# Recognizing a charged and aromatic surface on PilZ

This site on the *Methylobacterium* pilus assembly protein PilZ poses a mixed chemical problem. Acidic and basic side chains lie among aromatic rings, on strands bordered by loops, so a binder must cover nonpolar surface while leaving charges paired or hydrated.

Target sequence: MRENRRGVFRKNAFTFGAVLLDGGEVSCLVWDATEVGAQIEVDGDHVVPDRFPLRVSAGAEPRAAAVAWRRSRRIGIAFEG

Starting antibody Fv: VH: EVQLVESGGGLVQPGGSLRLSCAASEFTFSSSIMSWVRQAPGKGLEWVSVIKFDGSIYYADSVKGRFTISRDNSKNTLYLQMNSLRAEDTGVYYCARRRGGYFDYWGQGTLVTVSS VL: DIQMTQSPSSLSASVGDRVTITCQASQDIRDILNWYQQKPGKAPKLLIFDADILETGVPSRFSASGSGTDFTFTISSLQPEDIATYYCHQGLYLPLTFGQGTRLEIK

All structures and binding effects described here are computed, not measured. The prefixes H: and L: mark the binder's heavy and light chains, target residues have no prefix, and numbering is sequential along each chain. Each candidate derives from the best design so far, called the parent sequence.

## 1. H:G101L

The complex bearing H:G101L is likely looser than that of the parent sequence. This CDR-H3 glycine only grazes W31 and R74. The leucine candidate cannot be placed reliably, so crowding or altered loop shape remains conjecture.

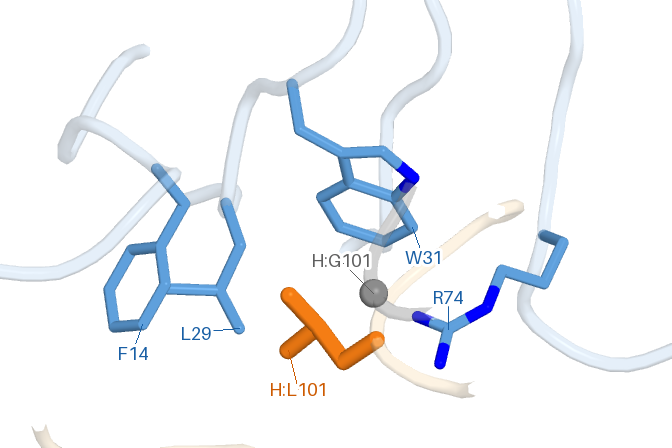
H:G101L near W31 and R74, with the old side chain gray, the new one orange and target residues blue. Only one of the repeated predictions is pictured each time, with dashes for its possible hydrogen bonds; the discussion ignores those that don't recur across predictions.

## 2. H:S31K/H:G100N/L:D31E

Predicted binding after H:S31K/H:G100N/L:D31E is weaker. In the parent sequence, H:S31 brushes T34, H:G100 forms a backbone hydrogen bond with D32, and L:D31 pairs with R73 close to the acidic E41. The candidate has no dependable bound structure, and no single mutation can be blamed.

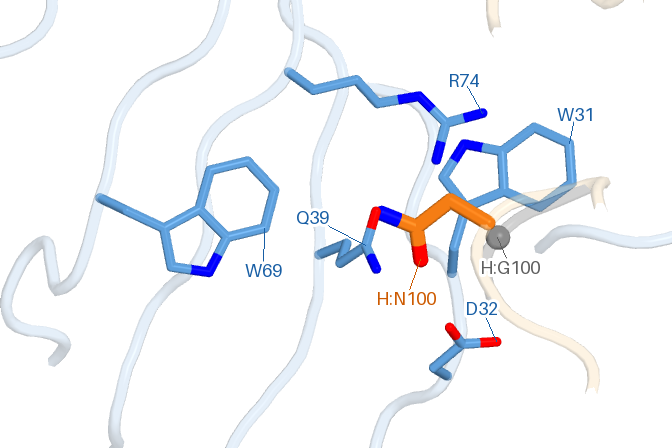
H:G100N overlaid on the parent's pose, near W31, D32 and R74.

## 3. H:G101Y

Should H:G101Y be made, recognition is expected to deteriorate. Again the bound geometry is uncertain. Since tyrosine and leucine both cost something, the space beside W31 and R74 may be unsuited to large, projecting side chains.

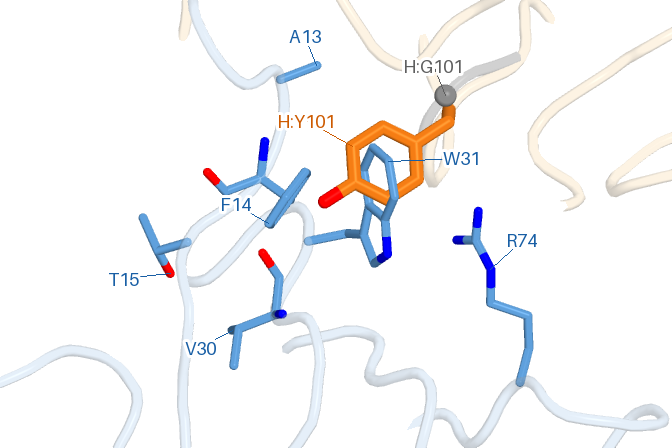
H:G101Y overlaid on the parent's pose, near F14, W31 and R74.

## 4. L:L94Y

The L:L94Y candidate is predicted to bind more strongly than the parent sequence. This CDR-L3 position keeps its packing and main-chain hydrogen bond with K11, while the ring also reaches N12 and A13. Broader coverage of that loop plausibly helps, as may a new backbone hydrogen bond from H:G100 to R74. The mutation is carried forward.

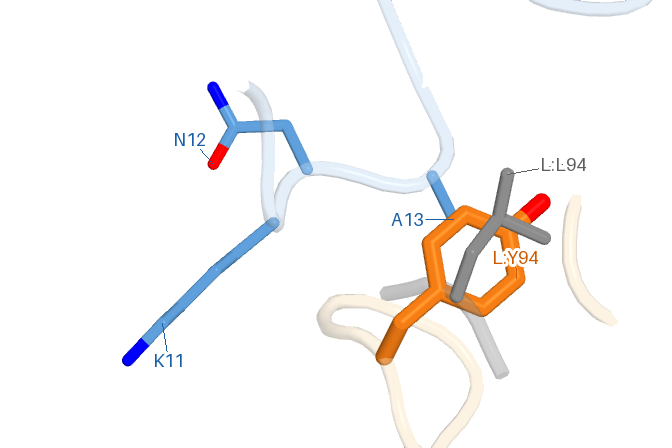
L:L94Y beside K11, N12 and A13.

## 5. H:I33N

The complex bearing H:I33N is likely about as tight as before. In CDR-H1, nonpolar contact with D32 gives way to a hydrogen bond, whose benefit may only repay the cost of desolvating the amide. Isoleucine stays.

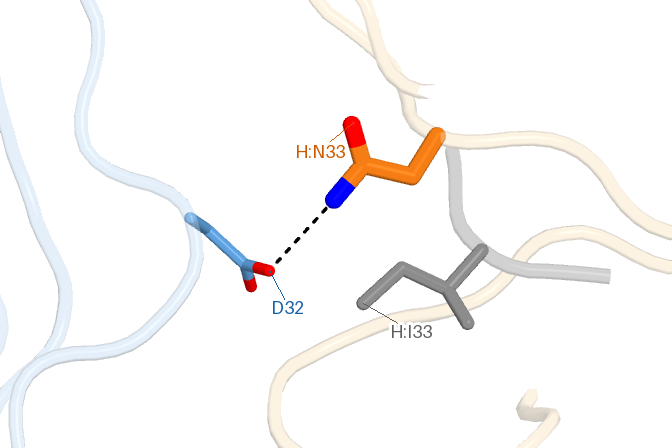
H:I33N beside D32.

## 6. H:Y58D/H:G100F

Computed binding after H:Y58D/H:G100F is far weaker. In the parent sequence, H:Y58 of CDR-H2 skims R10, and the H:G100 backbone bonds to D32 and R74. A phenyl ring might disturb those bonds, but no reliable structure emerges and the aspartate may share responsibility.

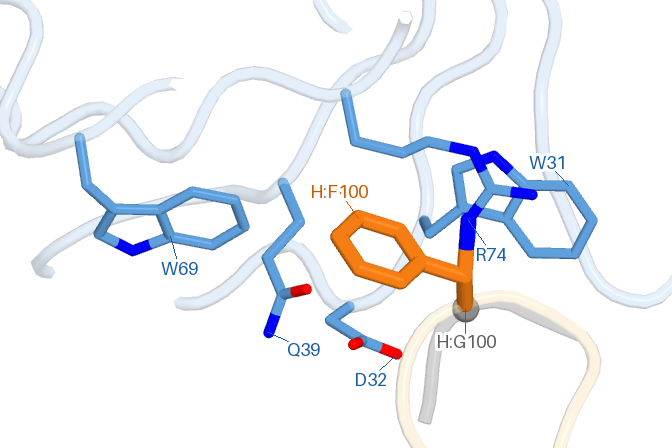
H:G100F near W31, D32 and R74.

## 7. L:I53H

With L:I53H, recognition is expected to deteriorate. The CDR-L2 isoleucine rests against S72, whereas histidine scarcely reaches R71 and S72. Backbone hydrogen bonds from L:L54 to R71 and H:G100 to R74 also disappear, apparently outweighing relief of the repulsion between L:D50 and E41.

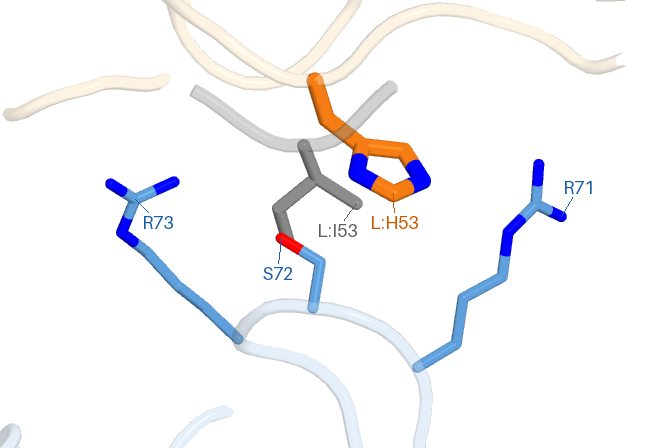
L:I53H beside R71, S72 and R73.

## 8. H:Y58W

The H:Y58W candidate is modelled to bind more strongly than the parent sequence. Where tyrosine just brushes R10, tryptophan lies against K11. The broad indole probably suits the methylene groups of lysine, and the mutation is kept.

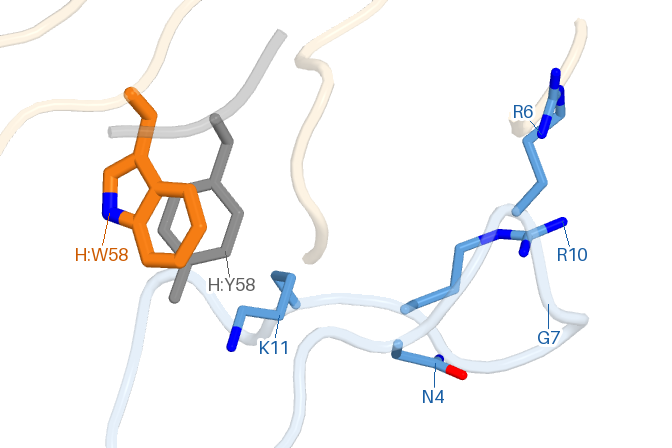
H:Y58W near R10 and K11.

## 9. H:G101P

The complex bearing H:G101P is likely looser. Proline nestles against W31 and R74, where glycine only grazes W31, and L:D50 moves clear of E41. However, backbone hydrogen bonds from H:G100 to R74 and L:D50 to R73 are lost, which may cost more than the packing returns.

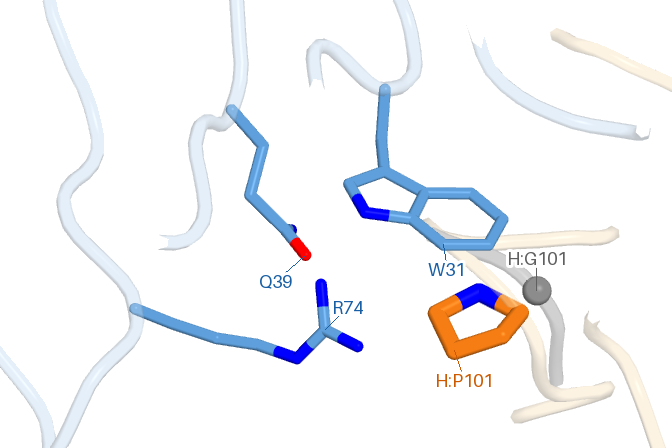
H:G101P near W31, Q39 and R74.

## 10. H:I33N/H:R98Q/H:G101P

Predicted binding after H:I33N/H:R98Q/H:G101P is stronger, and all three mutations are carried forward. Asparagine hydrogen-bonds to D32, and proline meets W31 and R74. In CDR-H3, H:R98 lightly touches A13 and D32, and its replacement only D32. The bond from H:G100 to R74 is again lost, as is L:L92 packing with W31, but the bond from L:D50 to R73 survives.

Alone, the asparagine is neutral and the proline unfavorable. Glutamine may help the loop accommodate proline, although its contribution is not isolated.

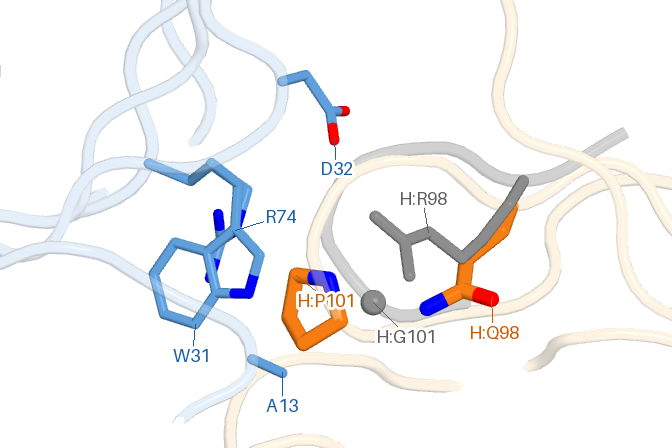
H:G101P and H:R98Q with A13, W31, D32 and R74.

## 11. L:D31Y/L:L92F/L:Y93W

Should L:D31Y/L:L92F/L:Y93W be made, recognition is expected to deteriorate sharply. In CDR-L1, tyrosine replaces the salt bridge to R73 with simple packing. L:F92 retains the contacts with A13 and F14, while the ring at L:93 shifts from N12 to K11. A new salt bridge between L:R30 and E41 and better surroundings for L:D50 fail to compensate. The lost R73 pairing is one plausible cause, but the mutations' effects cannot be separated.

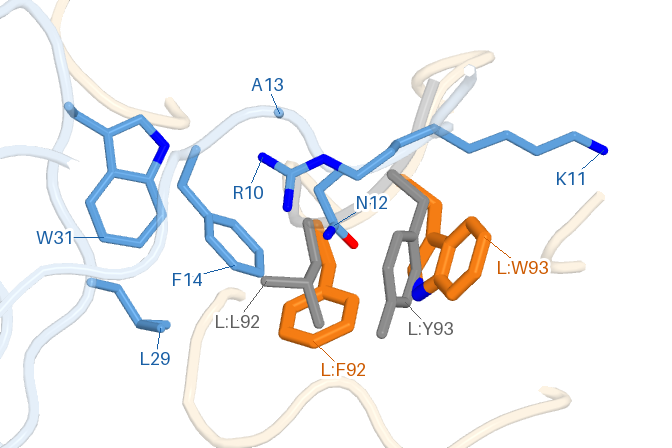
L:L92F and L:Y93W near K11, N12, A13 and F14.

## 12. H:K52V

The H:K52V candidate is predicted to bind far more weakly than the parent sequence. This CDR-H2 lysine makes only glancing contact with A13, and valine makes none that persists. The contacts do not explain so large a loss.

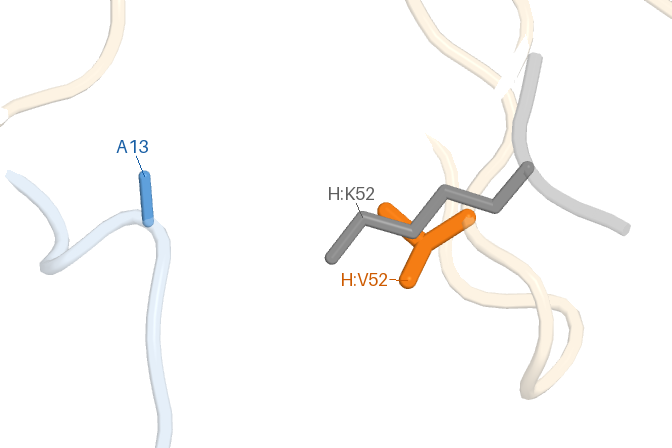
H:K52V near A13.

## 13. H:N33K/L:R30L

The complex bearing H:N33K/L:R30L is likely tighter. Lysine turns the hydrogen bond with D32 into a salt bridge, while the CDR-L1 leucine touches target L29 less than arginine does. Charge pairing is an attractive explanation, though neither mutation is tested alone. Both enter the parent sequence.

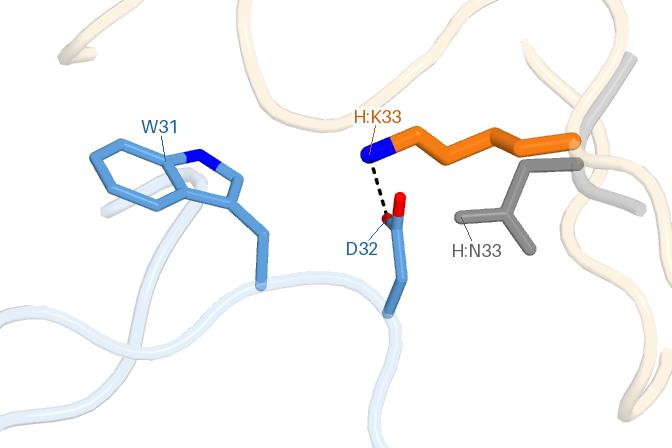
H:N33K beside W31 and D32.

## 14. H:F53L/L:I32V/L:Y93D

Computed binding after H:F53L/L:I32V/L:Y93D is far weaker. The leucine still meets D32 and T34, and the valine W31, but L:D93 trades packing with N12 for a salt bridge to R10. Despite gains elsewhere, including a hydrogen bond from H:K52 to the N12 backbone, the main-chain bonds from L:L92 to A13 and L:Y94 to K11 vanish. This suggests that CDR-L3 slips out of register with the target loop.

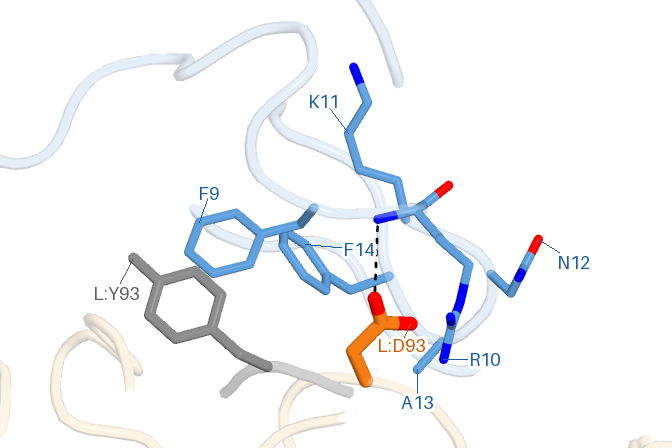
L:Y93D near R10, K11, N12 and A13.

## 15. H:I57L

With H:I57L, recognition is expected to continue essentially unaltered. Neither side chain at this CDR-H2 position engages the target consistently, and the loss of H:F53 contact with D32 appears to matter little. The parent sequence stands.

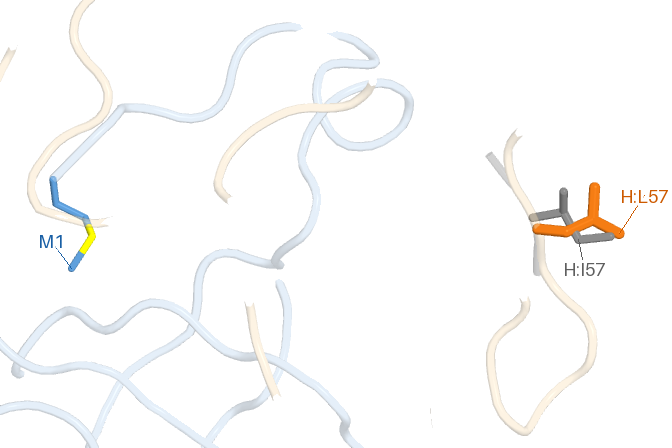
H:I57L with target residue M1.

## 16. H:F53L

The H:F53L candidate is predicted to bind about as strongly as the parent sequence, which is retained. Leucine covers D32 and T34 as phenylalanine does, so aromaticity seems dispensable here. The loss in candidate 14 therefore probably involves its light-chain mutations.

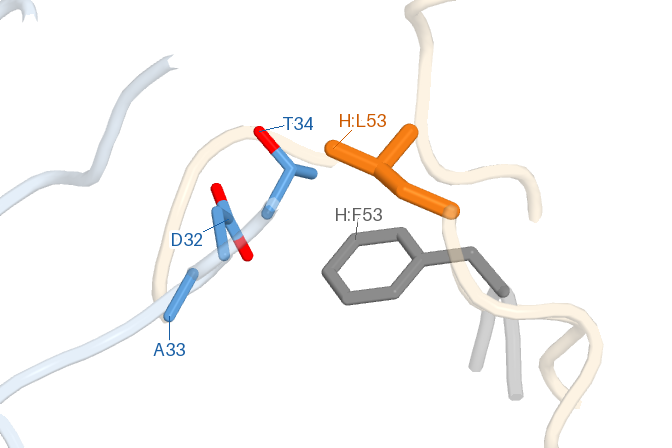
H:F53L beside D32, A33 and T34.

## 17. L:L92Q

The complex bearing L:L92Q is likely much looser. Glutamine preserves both the main-chain bond to A13 and the contact with F14. The penalty may instead come from setting a polar amide against a ring better matched by leucine.

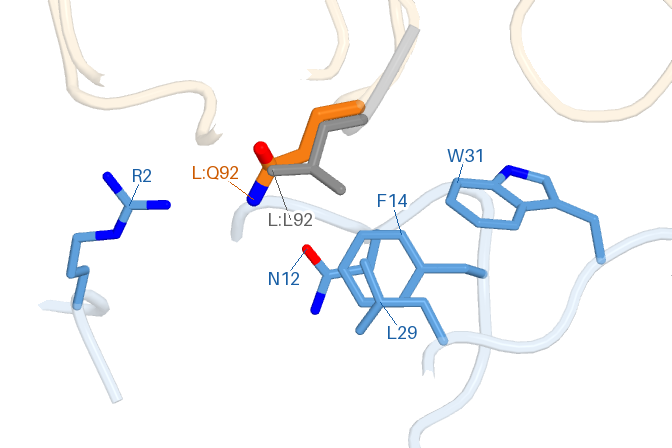
L:L92Q near N12, F14 and W31.

## What the target asks of a binder

Candidate 13 is the best overall, with predicted binding far stronger than at the start and a confidently modelled interface. It carries H:I33K/H:Y58W/H:R98Q/H:G101P/L:R30L/L:L94Y.

Final sequence: VH: EVQLVESGGGLVQPGGSLRLSCAASEFTFSSSKMSWVRQAPGKGLEWVSVIKFDGSIWYADSVKGRFTISRDNSKNTLYLQMNSLRAEDTGVYYCARQRGPYFDYWGQGTLVTVSS VL: DIQMTQSPSSLSASVGDRVTITCQASQDILDILNWYQQKPGKAPKLLIFDADILETGVPSRFSASGSGTDFTFTISSLQPEDIATYYCHQGLYYPLTFGQGTRLEIK

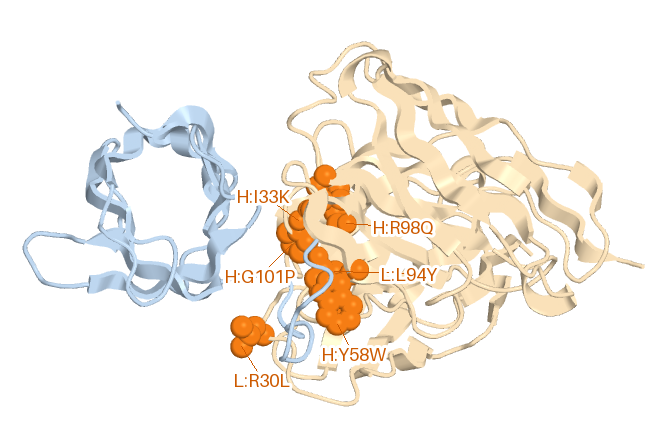
The final complex, with the target pale blue, the binder pale orange and side chains that differ from the start as orange spheres.

Along the loop from K11 to F14, the predictions favor main-chain pairing with CDR-L3, supported by leucine at L:92, tyrosines at L:93 and L:94, and tryptophan at H:58. Around W31 and D32, the favored design has lysine at H:33, glycine at H:100 and nonpolar residues at H:53 and L:32. Proline at H:101 is favored only in the combination that includes H:R98Q. The basic stretch from R71 to R74 is met by carboxylates at L:31, L:50, L:52 and L:55, with isoleucine at L:53.

The predictions disfavor bulky residues at H:101, polar replacements at L:53 and L:92, and valine in place of H:K52. They also caution against gaining a salt bridge at the expense of the main-chain bonds to K11 and A13.